The starting design was an antibody Fv that had no reliably predicted position on its target, a bacterial DUF5615 domain-containing protein. All structures and binding outcomes described here came from computed predictions of the interface, and none was measured.

Target sequence: MKLLLDQGLPRSTAILLRELGIDTIHIGEIGLSEAEDTEIIKMAREEGRVVVTLDADFHTLLALDEATFPSVIRIRIERLRAPALTELLLKVIDECEEELQQGAAVTIEPSRIRIRRLPLLPDV

Starting design: VH: QVQLQESGPGLVKPSQTLSLTCSFSGFDEELDVQWFGWIRQPSGKGLEWLAHINDDGDTYYNPSLKSRLTISKDTSKNQVSLKITSVTAADTAVYFCARDILSPSLQASWGQGTLVTVSS VL: DIQMTQSTSSLSASVGDRVTITCRASQSIDNRLNWYQQKPGKAVKLLIYWRNRLHSGVPSRFSGSGSGTDYTLTISSLQQEDFATYFCQQGYSTPVTFGQGTKLEIK

Here is the predicted structure of the unmutated complex.
Amino acid sequence: MKLLLDQGLPRSTAILLRELGIDTIHIGEIGLSEAEDTEIIKMAREEGRVVVTLDADFHTLLALDEATFPSVIRIRIERLRAPALTELLLKVIDECEEELQQGAAVTIEPSRIRIRRLPLLPDV
Amino acid sequence: QVQLQESGPGLVKPSQTLSLTCSFSGFDEELDVQWFGWIRQPSGKGLEWLAHINDDGDTYYNPSLKSRLTISKDTSKNQVSLKITSVTAADTAVYFCARDILSPSLQASWGQGTLVTVSS
Amino acid sequence: DIQMTQSTSSLSASVGDRVTITCRASQSIDNRLNWYQQKPGKAVKLLIYWRNRLHSGVPSRFSGSGSGTDYTLTISSLQQEDFATYFCQQGYSTPVTFGQGTKLEIK
């Protein structure tokens, strides 16, 4: 599984995950820290990367386009330092790997993991 | 590439304090919180975890040895040190420094080890 | 403390063989089981973490499995460089504890 960490996340998490054998890049490492979210989504889709972010903007963009990829993990836990965030992401991958490979929007809260299959559409 | 190198006295007399130093290098400066620890292996026996410390000075010790152990870190010198007081022959072992990625649990990088013999 | 038991202290096998090394924890460790390789005069090497995840740079012939209290390390086609001692380790609770090791000898 390949990850792309958004600008709001620690660069050191990407370093730790790569050391642990998970192909991970941080958006700032490739000079795209000022790129628009639509460009980030396009690149992640082309490379088969799951986007990891702190905010809801990627969920909104995926919904507007009725996109099935990329999968997105939104972290709603504050003040995670890189080792704790690395452990959290490993746990999320263990629990949600099949859904993330098929196209999912995952939200991580302090007490639970919410999974929604892409595309993000009303049930009607 | 992360590198760790243990340095120790080789030979220590009983009842003295054993002092060990681990020098580390080759890690990314963007890593702002890292854990370093010590593991030992007595001759012909298994591995025993001793202690670890992070860049904030948080420390954890093996409870069976806690009263005799002190771990410290000198960030300016990229060194982690371990002291063991009141040593006996049971403290004769190869001592390893290790870097932990997932505290407390995962020793991702190890030094080559240094032998310490406690003998009269 | 959680005791880790490797019931086999040594194994002999030939190059090309499939080798399995087992490890048992005294209580459930929620897949927080790591495997290490030790060779004389060299730094200990992490092979597998969290039961089945390959550490960076480890050959794909190494794999891990198990759950609860029972875990295995498998080498699918033994190579000459795989002669070493292998340790399991629980990373579930402090103090982290190691198995006694399994020495793999090549015929």
């Amino acid at each position: 599984m390949k990850l792309l960490l958004d600008q709001g996340l620690p660069r050191s998490t990407a370093i730790l995950l790569r050391e642990l054998g998970i192909d991970t890049i941080h958006i700032g490492e490739i000079g795209l820290s000022e790129a628009e979210d639509t460009e980030i989504i396009k690149m992640a889709r082309e490379e088969g990367r799951v986007v990891v972010t702190l905010d809801a903007d990627f969920h909104t963009l995926l919904a507007l386009d009725e996109a099935t990829f990329p999968s997105v993990i939104r972290i709603r836990i504050e003040r995670l330092r890189a080792p704790a965030l690395t452990e959290l992401l490993l746990k999320v991958i263990d629990e949600c790997e099949e859904e993330l490979q098929q196209g999912a929007a995952v939200t991580i809260e302090p007490s639970r993991i919410r999974i929604r299959r892409l595309p993000l559409l009303p049930d009607v | 590439q992360v590198q760790l190198q243990e340095s120790g006295p080789g030979l220590v007399k009983p009842s003295q304090t054993l002092s060990l130093t681990c020098s580390f290098s080759g890690f990314d400066e963007e890593l702002d919180v890292q854990w370093f620890g010590w593991i030992r292996q007595p001759s012909g026996k298994g591995l025993e975890w001793l202690a670890h410390i992070n860049d904030d000075g948080d420390t954890y010790y093996n409870p069976s040895l806690k009263s005799r152990l002190t771990i410290s870190k000198d960030t300016s010198k990229n060194q982690v040190s371990l002291k063991i007081t009141s040593v006996t022959a049971a403290d004769t072992a190869v001592y390893f420094c290790a870097r932990d990625i997932l505290s407390p649990s995962l020793q991702a990088s190890w030094g080559q080890g240094t032998l310490v013999t406690v003998s009269s | 403390d959680i005791q880790m038991t490797q019931s086999t202290s040594s194994l002999s096998a030939s190059v090309g063989d499939r080798v399995t090394i087992t490890c048992r924890a005294s209580q459930s460790i929620d897949n927080r089981l790591n495997w290490y390789q030790q060779k004389p005069g060299k730094a200990v090497k992490l092979l597998i973490y969290w039961r089945n995840r390959l550490h960076s740079g480890v050959p794909s012939r190494f794999s891990g499995s198990g759950s609860g209290t029972d875990y295995t390390l498998t080498i699918s086609s033994l190579q000459q460089e795989d002669f070493a001692t292998y340790f399991c380790q629980q990373g579930y609770s402090t103090p982290v504890t190691f198995g006694q090791g399994t020495k793999l000898e090549i015929k």

Residues are numbered sequentially along each chain rather than by an antibody convention. Each round mutated the best design so far, called the template, and was judged against it.

## Round 1: heavy-chain E30T + light-chain Y49K

Heavy-chain Glu30 in CDR-H1 became threonine, and light-chain Tyr49 in the framework became lysine. With the template unplaced, neither had known partners. The modelled interface deteriorated. The variant also lacked a dependable pose, so no contact explained the result.

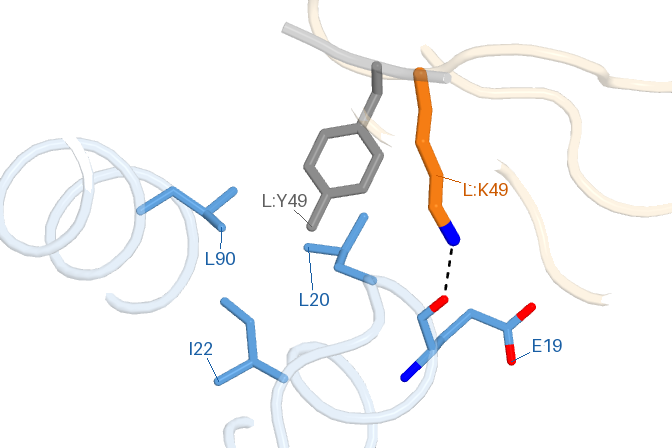
Light-chain Y49K is shown with the old side chain in gray, the new one in orange, and target Glu19, Leu20, Ile22 and Leu90 in blue. Throughout, dashed lines are the polar contacts of just the one model drawn; the text counts only contacts that most of the models share.

## Round 2: heavy-chain A108G

This mutation removed the methyl group of heavy-chain Ala108, a CDR-H3 residue with no assignable contacts. It was expected to hurt binding. Glycine may have loosened the base of the loop, but the Fv's position remained too uncertain to tell.

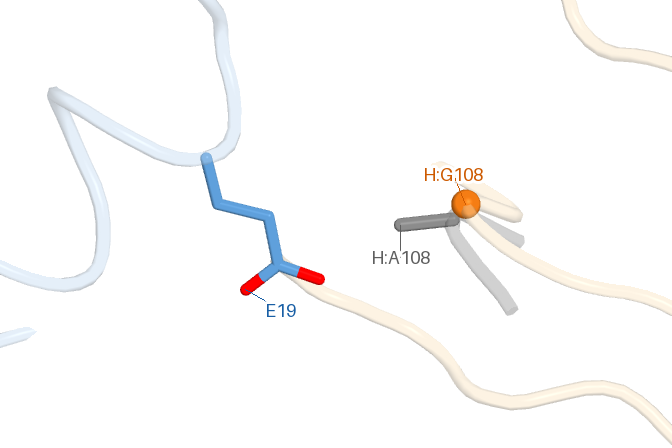
Heavy-chain A108G is shown with target Glu19.

## Round 3: light-chain Y49T

Light-chain Tyr49, its partners still unknown, was replaced by the smaller, branched threonine. The modelled interface deteriorated, and no clear pose emerged. Because this mutation stood alone, it suggested that tyrosine offered something a hydroxyl on a short side chain could not.

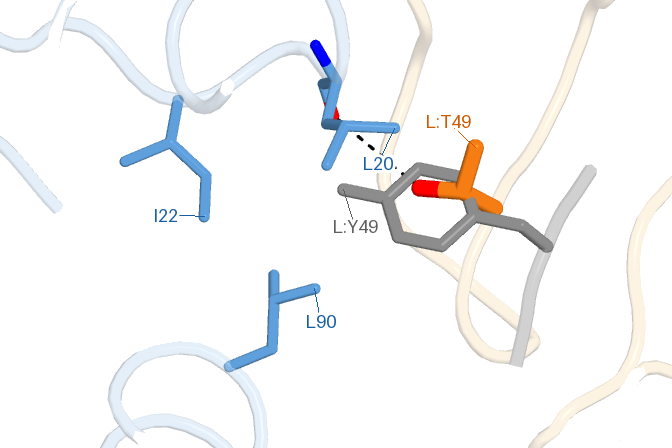
Light-chain Y49T is shown with target Leu20, Ile22 and Leu90.

## Round 4: light-chain Y49W + W50V

Light-chain Tyr49 grew to tryptophan while its CDR-L2 neighbor Trp50 shrank to valine. Neither had defined contacts beforehand. Shifting the aromatic bulk in this way was expected to hurt. The docking stayed uncertain, and the cost could not be divided between the mutations.

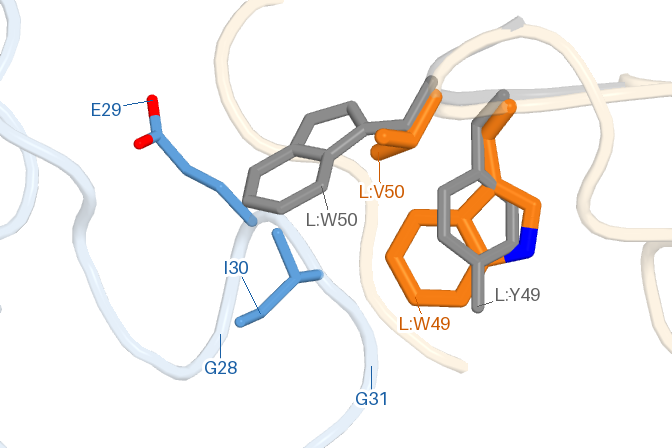
Light-chain Y49W + W50V is shown with target Gly28, Glu29, Ile30 and Gly31, the old binder overlaid on the new pose.

## Round 5: heavy-chain S109R + light-chain W50V

Arginine replaced heavy-chain Ser109 in CDR-H3, and valine again replaced light-chain Trp50, both residues without established partners. The modelled interface deteriorated, with the Fv still unplaced. Both variants carrying W50V had now fared poorly, although neither tested it alone.

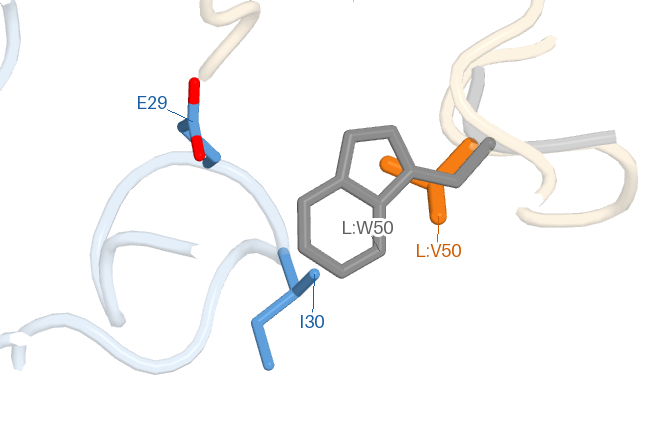
Light-chain W50V is shown with target Glu29 and Ile30, the old binder overlaid on the new pose.

## Round 6: light-chain W50Y + L54W

Two light-chain CDR-L2 residues with no known contacts changed, Trp50 to tyrosine and Leu54 to tryptophan. The pair was expected to hurt binding, even though position 50 stayed aromatic. No trustworthy pose was available to show why.

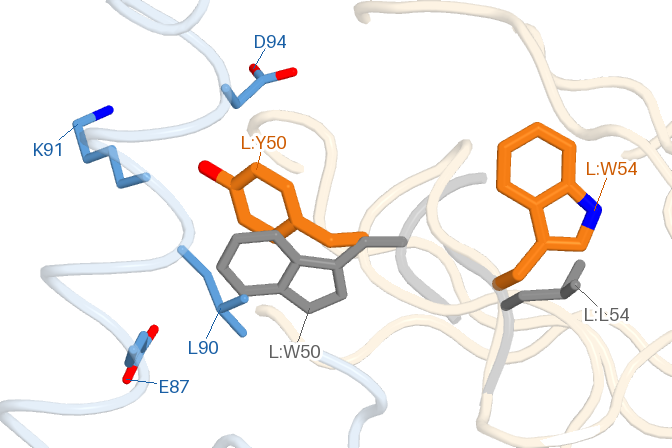
Light-chain W50Y + L54W is shown with target Glu87, Leu90, Lys91 and Asp94.

## Round 7: heavy-chain L106T + light-chain R53L

Heavy-chain Leu106 in CDR-H3 became the more polar threonine, and light-chain Arg53 in CDR-L2 became the uncharged leucine. What either had touched was unknown. The modelled interface deteriorated, and the arrangement of the complex remained unresolved.

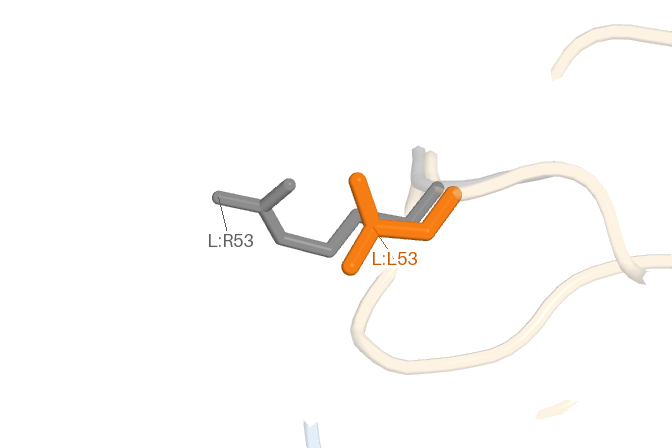
Light-chain R53L is shown with the old binder overlaid on the new pose and no target residue near enough to draw.

## Round 8: heavy-chain L102K

Lysine brought a positive charge to CDR-H3 in place of heavy-chain Leu102, which had no assigned partner. The mutation was expected to hurt and yielded no credible pose to interpret. The starting design remained the template.

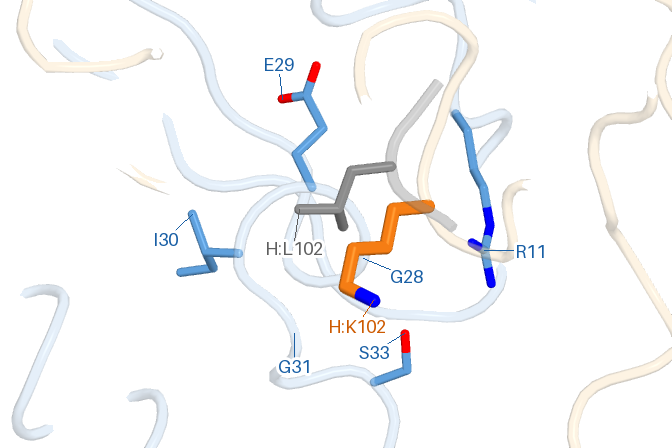
Heavy-chain L102K is shown with target Arg11, Gly28, Glu29, Ile30, Gly31 and Ser33, the old binder overlaid on the new pose.

## Round 9: heavy-chain E30Y + L102T

Heavy-chain Glu30 became tyrosine and Leu102 became threonine, neither having had definable contacts. The modelled interface improved, and the variant became the template.

The Fv now took a definite position. Heavy-chain Tyr30 rested against target Arg11, and heavy-chain Thr102 lay against Thr86 and Glu87 on a target helix. A short side chain with both a methyl and a hydroxyl plausibly suited this partly polar surface better than leucine or the long lysine. The two mutations arrived together, however, so neither could take sole credit.

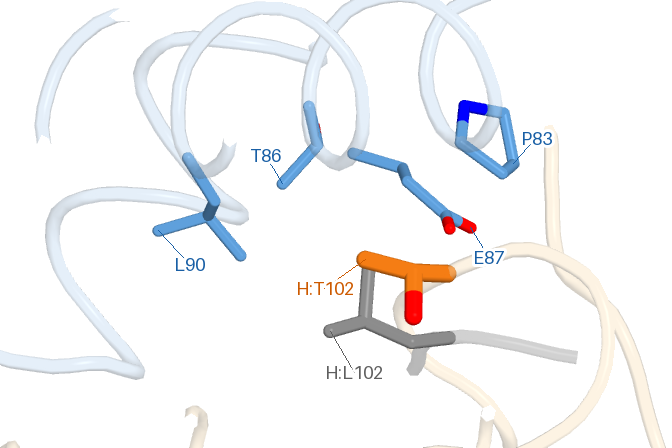
Heavy-chain L102T is shown with target Pro83, Thr86, Glu87 and Leu90.

## Round 10: heavy-chain R99D + T102G

In CDR-H3, heavy-chain Arg99, which formed a salt bridge with target Glu19, became aspartate. Heavy-chain Thr102, which lay against target Thr86 and Glu87, became glycine. The modelled interface deteriorated sharply, and the defined pose was lost. Reversing the charge probably set one acid against another, while glycine left no side chain to meet the helix. Either could have done much of the damage.

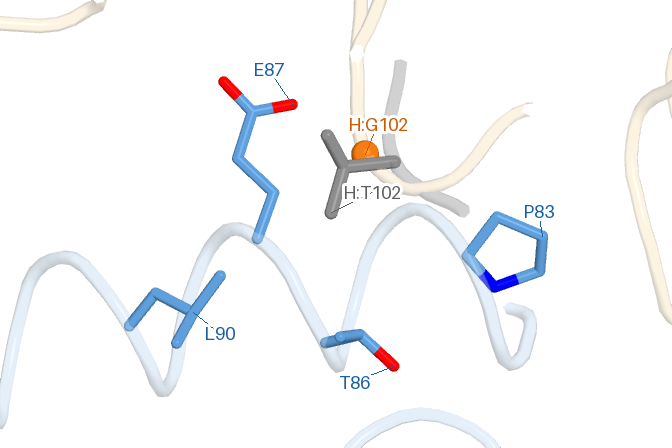
Heavy-chain T102G is shown with target Pro83, Thr86, Glu87 and Leu90.

## Round 11: heavy-chain Y30D + S103G

Aspartate replaced heavy-chain Tyr30, which had rested on target Arg11. Glycine replaced heavy-chain Ser103 in CDR-H3, which had only grazed target Pro83 and Glu87. Together they were expected to help, and both were carried forward.

Heavy-chain Asp30 brushed target Ser12 and Ile15, and heavy-chain Gly103 made no lasting contact. Elsewhere, heavy-chain Thr102 gained a hydrogen bond to target Glu87, and light-chain Asp30 no longer lay close to the like-charged target Glu95. Glycine may have let CDR-H3 adjust so that the neighboring threonine met its partner more favorably.

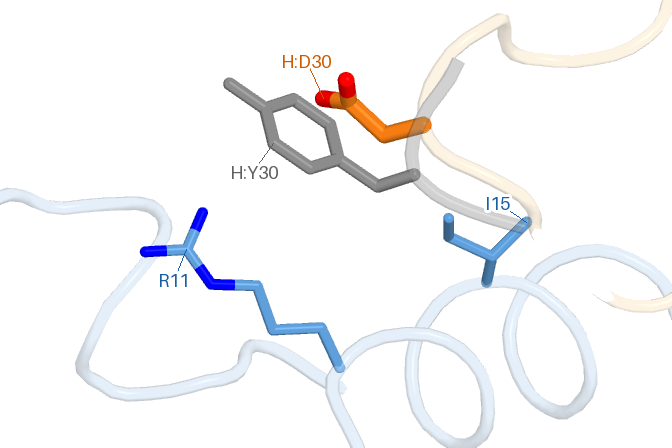
Heavy-chain Y30D is shown with target Arg11 and Ile15.

## Round 12: heavy-chain L31I + light-chain R53N

Heavy-chain Leu31 in CDR-H1, nestled against target Ser12, Ile15 and Leu16, became isoleucine. Light-chain Arg53, which lay along target Ile93 and formed a salt bridge with Glu97, became asparagine. The combination was expected to hurt severely, and the Fv could no longer be placed reliably. Asparagine lacked the charge and reach for the salt bridge, and isoleucine's branch near the backbone may have fitted the helix poorly. Their separate effects were not tested.

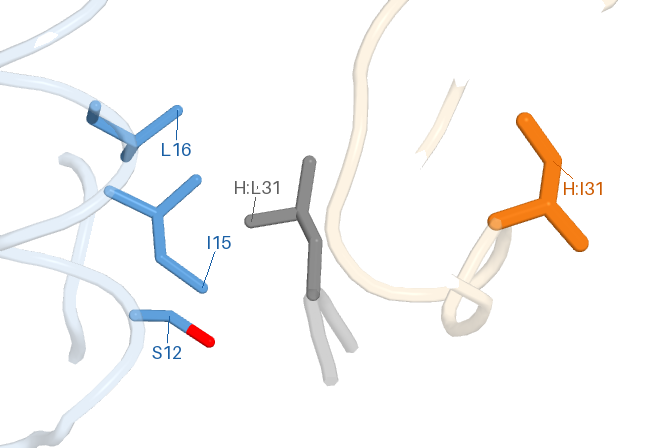
Heavy-chain L31I is shown with target Ser12, Ile15 and Leu16, the variant overlaid on the earlier design's pose.

## Round 13: heavy-chain D28M + V33L

In CDR-H1, heavy-chain Asp28, which touched target Ile15, became methionine. Heavy-chain Val33, which touched target Leu16 and Pro83, became leucine. The modelled interface deteriorated.

Met28 found no steady partner, and Leu33 now met target Ser12 and Ile15, while heavy-chain Leu31 lost its contacts with those residues and Leu16. Heavy-chain Trp35 gained contact with target Leu16, and light-chain Trp50 gained a hydrogen bond to target Asp94. The loop appeared to have rearranged at the expense of Leu31, without adequate compensation.

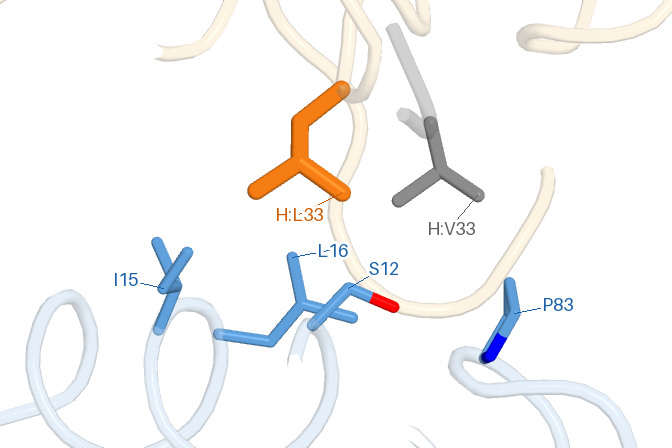
Heavy-chain V33L is shown with target Ser12, Ile15, Leu16 and Pro83.

## Round 14: heavy-chain D30Y

Heavy-chain Asp30, in glancing contact with target Ser12 and Ile15, was changed back to tyrosine. The modelled interface improved, making this variant the template. Tyrosine touched the same residues just as lightly, so the contacts did not explain the gain.

The result also clarified round 11. The new template differed from that of round 9 only by heavy-chain S103G, which isolated the glycine as favorable. The earlier gain had evidently come despite the aspartate.

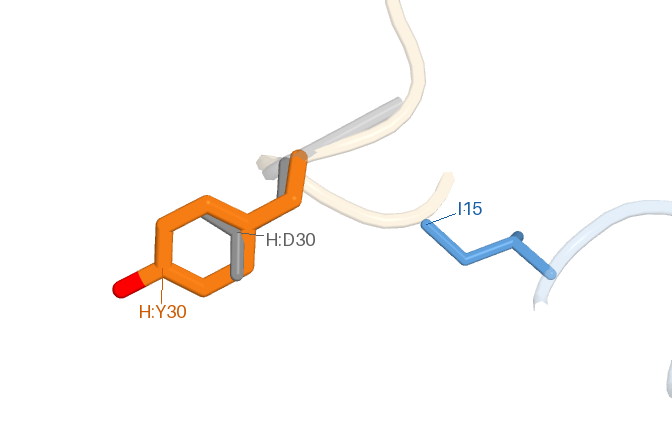
Heavy-chain D30Y is shown with target Ile15.

## Round 15: heavy-chain D55E

Heavy-chain Asp55 in CDR-H2, which had no persistent target contact, was lengthened by one methylene to glutamate. This was expected to hurt binding greatly.

Glu55 formed a salt bridge with target Arg81, but CDR-H1 lost ground. Heavy-chain Asp28 left target Ile15, heavy-chain Leu31 left target Leu16, and heavy-chain Asp32 lost its backbone hydrogen bond to target Ser12. The new ion pair may have drawn the Fv away from more valuable contacts.

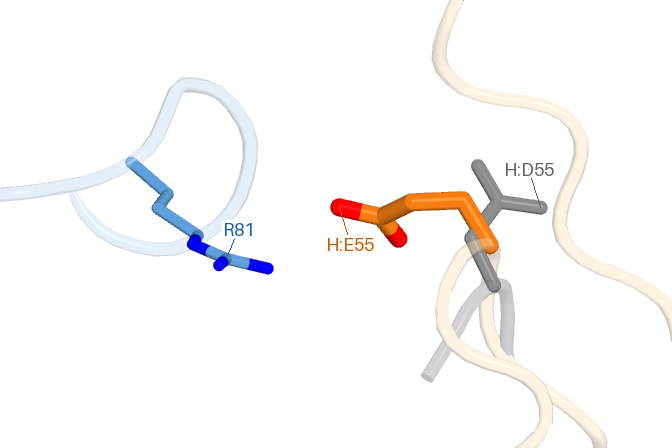
Heavy-chain D55E is shown with target Arg81.

## Round 16: heavy-chain V33D + N54D

Aspartate replaced both heavy-chain Val33, which now rested on target Pro83, and heavy-chain Asn54, a CDR-H2 residue without a steady partner. The modelled interface deteriorated.

Asp33 hydrogen-bonded to target Ser12, and Asp54 skimmed target Arg81. Heavy-chain Asp55 gained a salt bridge to that arginine, and heavy-chain Trp35 and Ile101 reached target Leu16. However, heavy-chain Leu31 lost Leu16, and heavy-chain Asp32 lost its backbone and side-chain hydrogen bonds to Ser12. New polar contacts again seemed a poor exchange for the existing fit of CDR-H1.

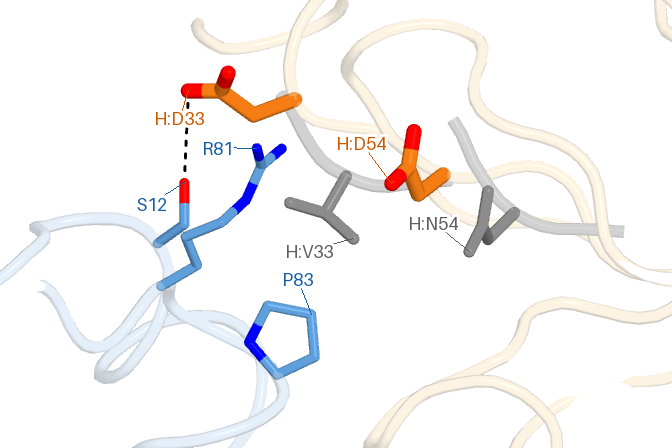
Heavy-chain V33D + N54D is shown with target Ser12, Arg81 and Pro83.

## Round 17: heavy-chain D55E + G103S

Heavy-chain Asp55 became glutamate and Gly103 returned to serine. Neither had been in sustained contact with the target. The modelled interface deteriorated markedly.

Glu55 lay against target Arg81, and Ser103 lightly touched target Pro83, Ala84 and Glu87. Heavy-chain Tyr30 settled against target Ile15, and heavy-chain Gln34 and Ile101 against target Leu16. Meanwhile heavy-chain Asp28 lost Ile15, and heavy-chain Leu31 lost Ser12 and Ile15. Displacement of CDR-H1 was again a likely cause, and D55E alone had already sufficed for a large decline.

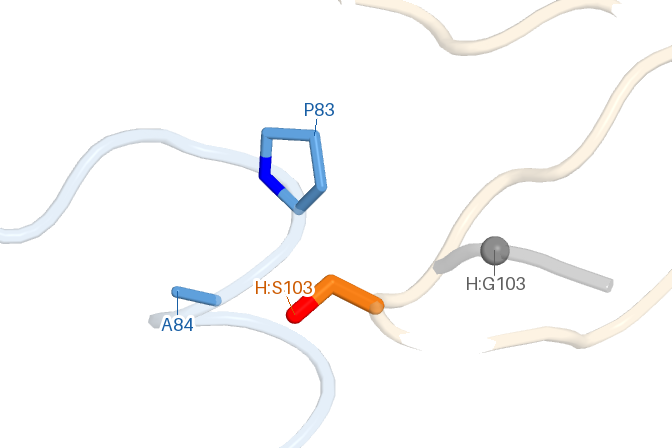
Heavy-chain G103S is shown with target Pro83 and Ala84.

## The final design and the target's preferences

The best design was that of round 14, carrying heavy-chain E30Y + L102T + S103G with an unchanged light chain. Its modelled interface was well defined and greatly improved over the start.

Final design: VH: QVQLQESGPGLVKPSQTLSLTCSFSGFDEYLDVQWFGWIRQPSGKGLEWLAHINDDGDTYYNPSLKSRLTISKDTSKNQVSLKITSVTAADTAVYFCARDITGPSLQASWGQGTLVTVSS VL: DIQMTQSTSSLSASVGDRVTITCRASQSIDNRLNWYQQKPGKAVKLLIYWRNRLHSGVPSRFSGSGSGTDYTLTISSLQQEDFATYFCQQGYSTPVTFGQGTKLEIK

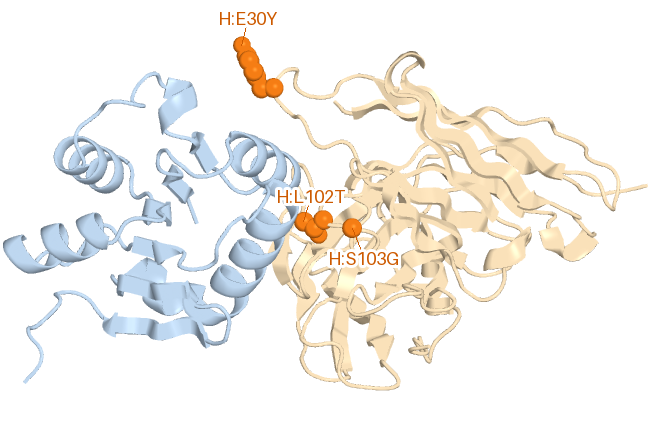
The whole final complex is shown with the target in pale blue, the binder in pale orange, and the side chains that differ from the start as orange spheres.

The predictions favored a binder that covered two helical stretches of the target, with nonpolar packing supported by polar bonds. On the first stretch, heavy-chain Leu31 fitted against target Ser12, Ile15 and Leu16, with heavy-chain Asp28 touching Ile15 and heavy-chain Asp32 hydrogen-bonding to Ser12. Heavy-chain Arg99 supplied a positive charge for target Glu19. Target Leu20 was surrounded by aliphatic heavy-chain Ile101 and Leu106 and by the rings of light-chain Tyr49 and His55, which also hydrogen-bonded to the target backbone.

On the second stretch, heavy-chain Val33 and Trp35 covered target Pro83, and aromatic light-chain Tyr49 and Trp50 covered target Leu90. Light-chain Arg32, Arg51 and Arg53 paired with target Glu87, Asp94 and Glu97 respectively, and light-chain Asn31 added a hydrogen bond to Asp94. In the adjoining target loop, Arg81 paired with heavy-chain Asp56.

At the mutated heavy-chain positions, the predictions favored a small, hydrogen-bonding threonine at 102, glycine beside it at 103, and tyrosine over aspartate at 30. They disfavored replacing light-chain Tyr49 with threonine, as well as combinations that removed light-chain Trp50 or a salt-bridging arginine. They also disfavored glutamate at heavy-chain 55 and the variants with leucine or aspartate at heavy-chain 33, all of which gained new contacts while loosening the hold of heavy-chain Leu31 on the target helix.